User: The target is an mRNA interferase from Bacillales.

Target sequence: MKRGDVYLADLSPVKGSEQGGKRPVVIIQNNTGNKYSPTVIVAAITGKINKAKIPTHVEIDADTYHLDMDSVILLEQIRTIDKKRLLERLTNLSEEKMKEVDNALAISVDLHPLT

Starting binder: GIKQLIVAYLEFLEAILSGSGIREAWQRFQRAQEENDYGWDVLDFAMEELTAAEARKKSDEELMEMYEAWERQ

A model of the two together, with the target as the first chain:
Amino acid sequence: MKRGDVYLADLSPVKGSEQGGKRPVVIIQNNTGNKYSPTVIVAAITGKINKAKIPTHVEIDADTYHLDMDSVILLEQIRTIDKKRLLERLTNLSEEKMKEVDNALAISVDLHPLT
Amino acid sequence: GIKQLIVAYLEFLEAILSGSGIREAWQRFQRAQEENDYGWDVLDFAMEELTAAEARKKSDEELMEMYEAWERQ
């Protein structure tokens, strides 16, 4: 697995409903961690597109990435999960899209770009 | 409870949109996630159905009931 890969993940909770816990996520962890760690840092993906321009949301096109529908990466919904929760690799994002992801992630965690 | 998580998330979104208080809101949201292991679809429910102001006015029980109804749709 590599940074920028999109996986179907089992995000079922310990509390509440266990139904509907499977959803796509994008790997945002560095590739050293992806190789050696039992855990991985991911951002959630949703098919529920909001017209508001939230700076931590990154749009991904279904046709370009072979997804069922146009989707949004939610860089404010980041979580560390056990790699065993990753079920199947769905696609991978381009370098250009990952630059958008990097910018959104920086905003979410309050990092300022140095340009 | 579910209220802590929902309010923390919606306040984090408000901070992101305003560009102010992002770090503090992020820390509260991270703490809420550590203390509450709800499914991530709770956050989708919150984003779609509520503002932070609305969520602050509701009890844990009311929010859980709303979430369960939303999930069944």

Every structure and outcome here is computed, with no experimental confirmation.

Tell me whether M47L in the binder affects binding.

Advisor: It doesn't appear to in the predictions. Swapping one hydrophobic side chain for another in helix 3 leaves the binder, as before, without a reliable placement on the target. The start remains the parent sequence.

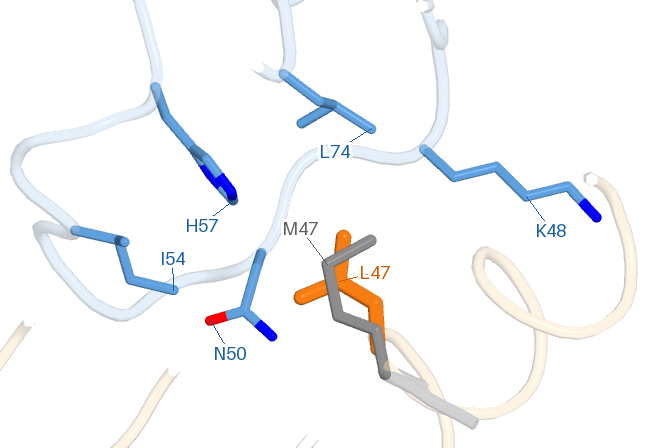
M47L near target H57 and L74, with the old side chain gray, the new one orange and target residues blue. Each close-up shows one of several predicted models, with close polar atoms joined by dashes; the discussion ignores those that don't recur across predictions.

User: In what direction, if any, would I16K, R23H, F29L and D44Q move binding?

Advisor: Downward, the predictions say, so they are dropped. They alter charge and size across the first three helices, but neither sequence docks convincingly, so contacts cannot explain the decline.

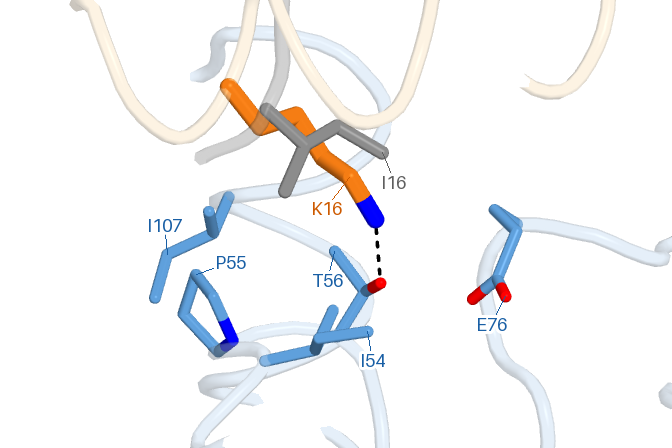
I16K beside target I54, P55 and T56.

User: Are L17F, R23L, F29Y and Y67A harmful or helpful to the complex?

Advisor: Harmful, as modelled. The changes to helices 1, 2 and 5 yield no dependable pose to interpret, and the parent sequence stays.

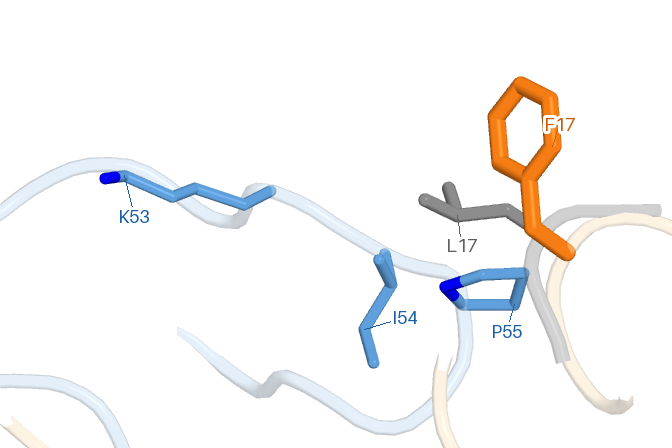
L17F beside target K53, I54 and P55.

User: Would a variant with W26N, D37R and G39L be preferred over the parent sequence?

Advisor: No, the parent is predicted to bind better and is retained. Helix 2 loses an aromatic ring, and the following loop reverses a charge and loses a flexible glycine. Docking remains uncertain, leaving the cause unclear.

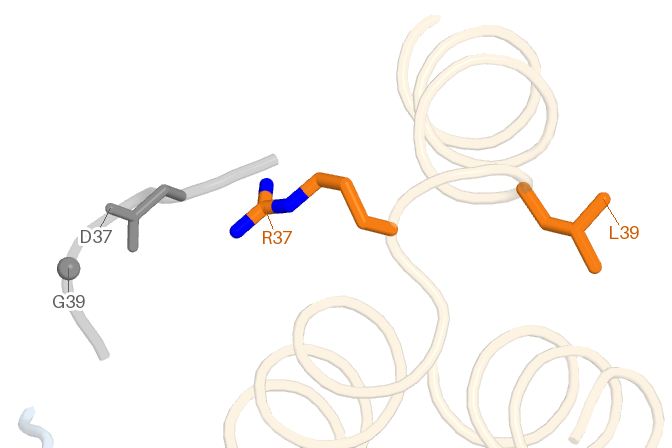
D37R and G39L, with the old binder overlaid on the new pose and no target residue near enough to draw.

User: Choose one label for D41S: beneficial, detrimental or neutral.

Advisor: Neutral, by prediction. Removing this charge from helix 3 does not settle the binder onto the target, and the change is set aside.

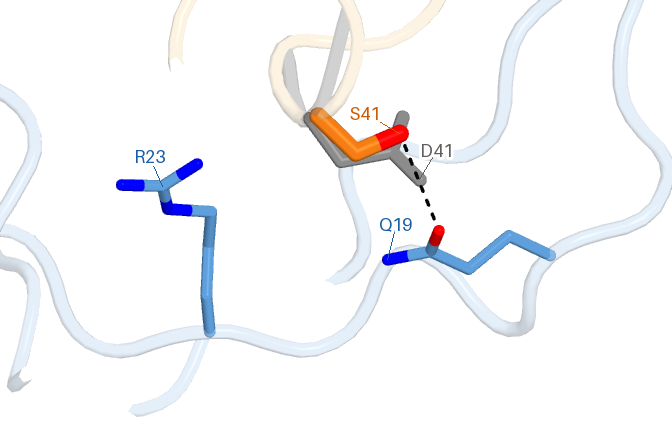
D41S near target Q19 and R23.

User: Tell me whether F12H, W40S and E71L affect binding.

Advisor: They seem to: predicted binding improves, and a credible pose emerges. H12 in helix 1 rests against target S108 and hydrogen-bonds to its backbone. S40 in helix 3 sits against target L11 and hydrogen-bonds to target R23, while L71 makes no lasting contact. A small polar residue may fit where tryptophan could not, though no change is isolated. This becomes the parent sequence.

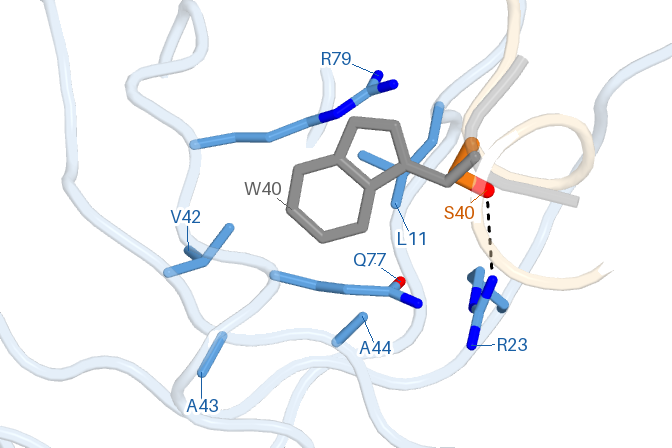
W40S among target L11, R23, Q77 and R79.

User: Which way, if any, would Q30M move binding?

Advisor: Neither way; predicted binding stays put. Glutamine and methionine at this helix 2 position both only graze target I78, so the parent is unchanged.

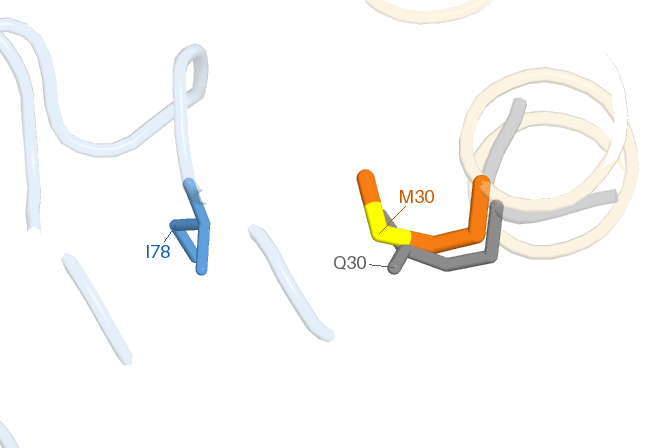
Q30M beside target I78.

User: Are Y9L, L17R and D44N harmful or helpful?

Advisor: Very harmful in the prediction, and the pose becomes unreliable. In the parent, which stays, Y9 nestles against and hydrogen-bonds to target E76 and Q77, and L17 lies against target I54. D44 forms a salt bridge with target R23 and a hydrogen bond to Q77. Losing the hydroxyl, the hydrophobic contact or the negative charge could each matter.

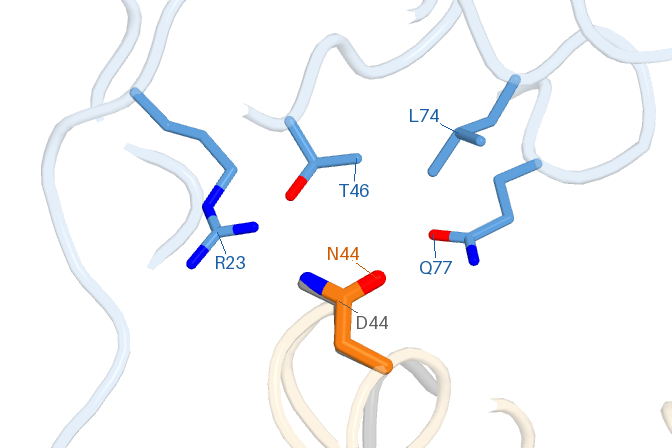
D44N near target R23 and Q77.

User: Would a variant with Y9L, F29Y, D41S and D44P be preferred?

Advisor: No, the parent is expected to bind far better and stays. Docking again turns uncertain. F29 and D41 only brush target E76 and R23 respectively, so losing Y9 and D44 is the likelier cause. Proline may also distort helix 3.

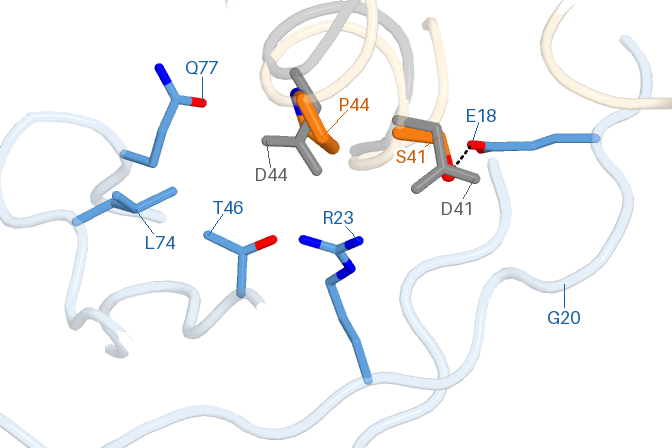
D44P and D41S near target E18, R23 and Q77.

User: Choose a label for I22S, Q33R, D44E and E68R.

Advisor: Strongly detrimental, as computed, with no trustworthy pose, so they are discarded. In the parent, I22 leans on target D110, Q33 hydrogen-bonds to the backbone of target I78, and E68 has no stable contact. Glutamate keeps D44's charge but may be too long for its partners, although the other changes could equally be responsible.

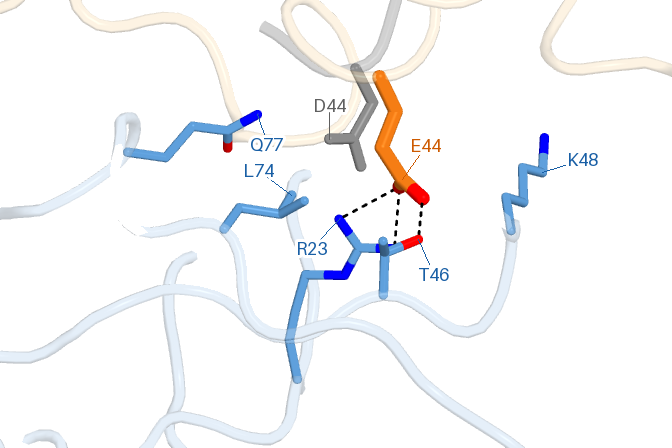
D44E near target R23, K48 and Q77.

User: Tell me whether D41S affects binding in the current parent.

Advisor: It seems to: predicted binding improves, and the change is kept. Either residue only skims target R23, but binder D37 now meets target V14 and hydrogen-bonds to the K15 backbone, while S40 gains a backbone hydrogen bond with target L11. Serine probably lets this stretch settle against the target's loop, a benefit unseen before the binder had a definite pose.

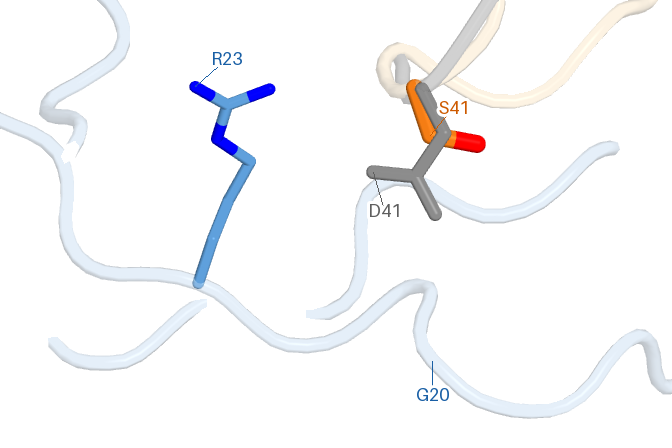
D41S near target G20 and R23.

User: In what direction would W26H, Q30M, E48L and M64E move binding?

Advisor: Upward in the predictions, making this the parent sequence. H26 keeps tryptophan's contact with target V109 and adds I78, which M30 now presses against too. Since Q30M alone was neutral earlier, the smaller ring may help helix 2 approach these hydrophobic residues. L48 gives up a salt bridge with target K48 but still lies along it, joined by binder W70. E64 stays off the interface, and H12 loses its packing against target S108. The credit cannot be divided.

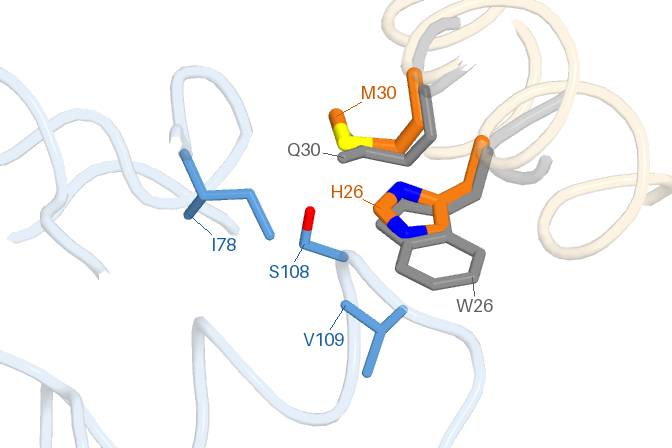
W26H and Q30M near target I78, S108 and V109.

User: Is L13I harmful or helpful?

Advisor: Neither; it is modelled as roughly neutral and is not kept. Leucine in helix 1 rests on target E76, whereas isoleucine only grazes E76 and I54. H12 regains its packing against target S108, perhaps compensating.

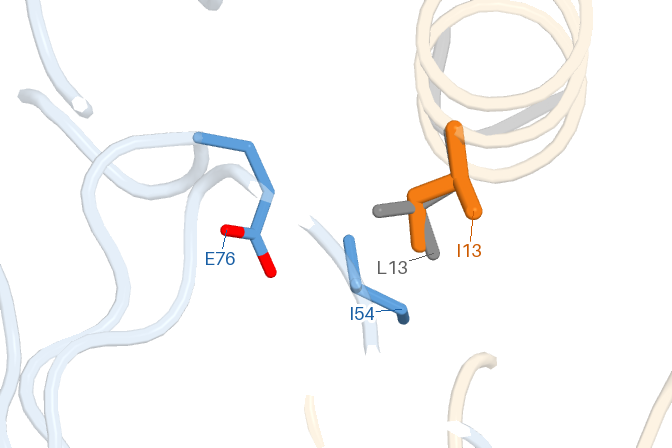
L13I near target I54 and E76.

User: Would a variant with L13I, M47L and A53E be preferred?

Advisor: Yes, it is predicted to bind better and becomes the parent. I13 trades target E76 for I54, a natural hydrophobic partner. L47 settles against target H57, which methionine only brushed, and E53 makes no steady contact. H12 again packs against target S108, and Q33 gains a hydrogen bond to target R79. L13I alone was neutral, so the gain probably needs at least one of its companions.

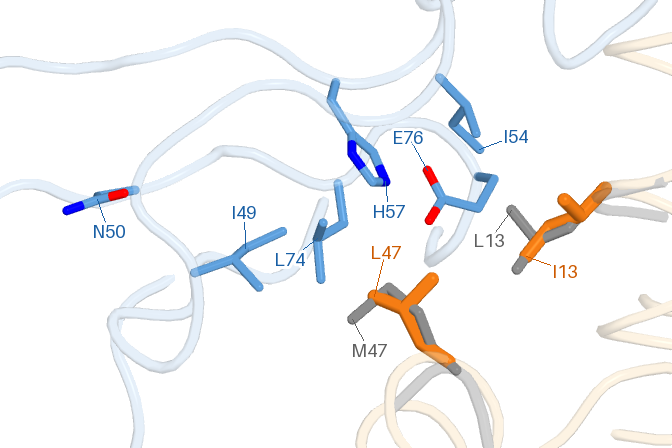
M47L and L13I near target I54, H57, L74 and E76.

User: Choose a label for Q33M.

Advisor: Detrimental, by prediction, so glutamine stays. Its amide hydrogen-bonds to target R79 and the I78 backbone, while methionine merely lies against R79. H26 and M30 also lose their hold on I78, suggesting that Q33 anchors helix 2. A new hydrogen bond from the S41 backbone to target E18 does not make up for this.

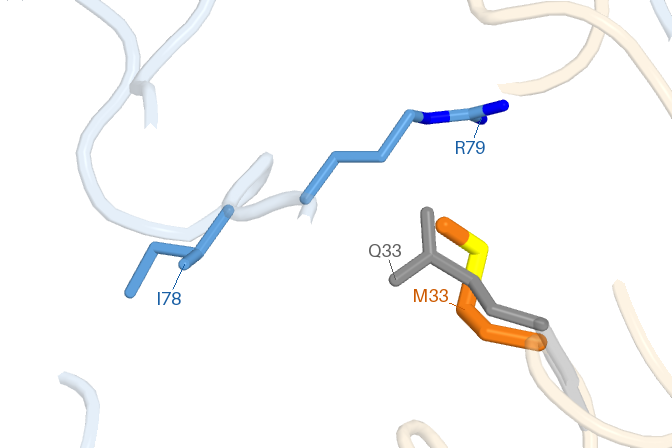
Q33M beside target I78 and R79.

User: Tell me whether H26F, S40L and L48E affect binding.

Advisor: They seem to: predicted binding weakens sharply, and they are dropped. F26 still contacts target I78 and V109, and E48 restores the salt bridge with target K48. L40 touches target L11 and R79 but loses serine's hydrogen bonds to R23 and the L11 backbone. M30 and L47 also slip off target I78 and H57. Bulk at position 40 is a plausible cause, though it is not isolated.

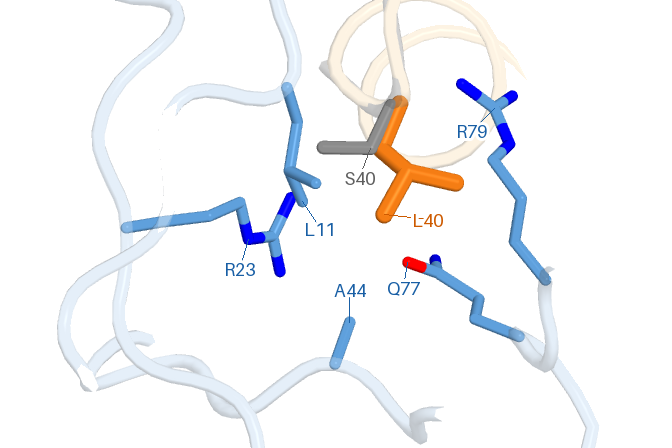
S40L among target L11, R23 and R79.

User: Which design is best overall, and what does this target want?

Advisor: The best is the variant that added L13I, M47L and A53E. It also carries F12H, W26H, Q30M, W40S, D41S, E48L, M64E and E71L, and is predicted to bind far better than the start, with a confident interface.

Final binder: GIKQLIVAYLEHIEAILSGSGIREAHQRFMRAQEENDYGSSVLDFALLELTAEEARKKSDEELEEMYEAWLRQ

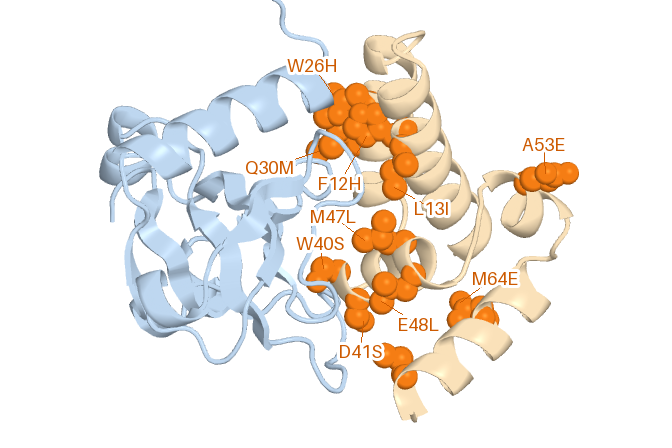
The final complex, with the target pale blue, the binder pale orange and side chains that differ from the start as orange spheres.

The predictions favor a polar core: binder Y9 hydrogen-bonding to target E76 and Q77, D44 pairing with target R23, and Q33 gripping target I78 and R79. Small serines at 40 and 41 suit the region by target L11, E18 and R23, with D37 reaching the V14 and K15 backbone. Near the target's C-terminus, H12 bonds to S108 and binder R23 pairs with D110.

Around that core, they favor nonpolar packing: I13, I16 and L17 along target I54 to T56, M30 and the H26 ring on target I78, L47 on target H57, and L48 and W70 along target K48.

They disfavor methionine at 33 and a return to aspartate at 41, both tested singly. Bulk at 40 and replacing Y9 or D44 also look costly, though that evidence comes only from combined changes.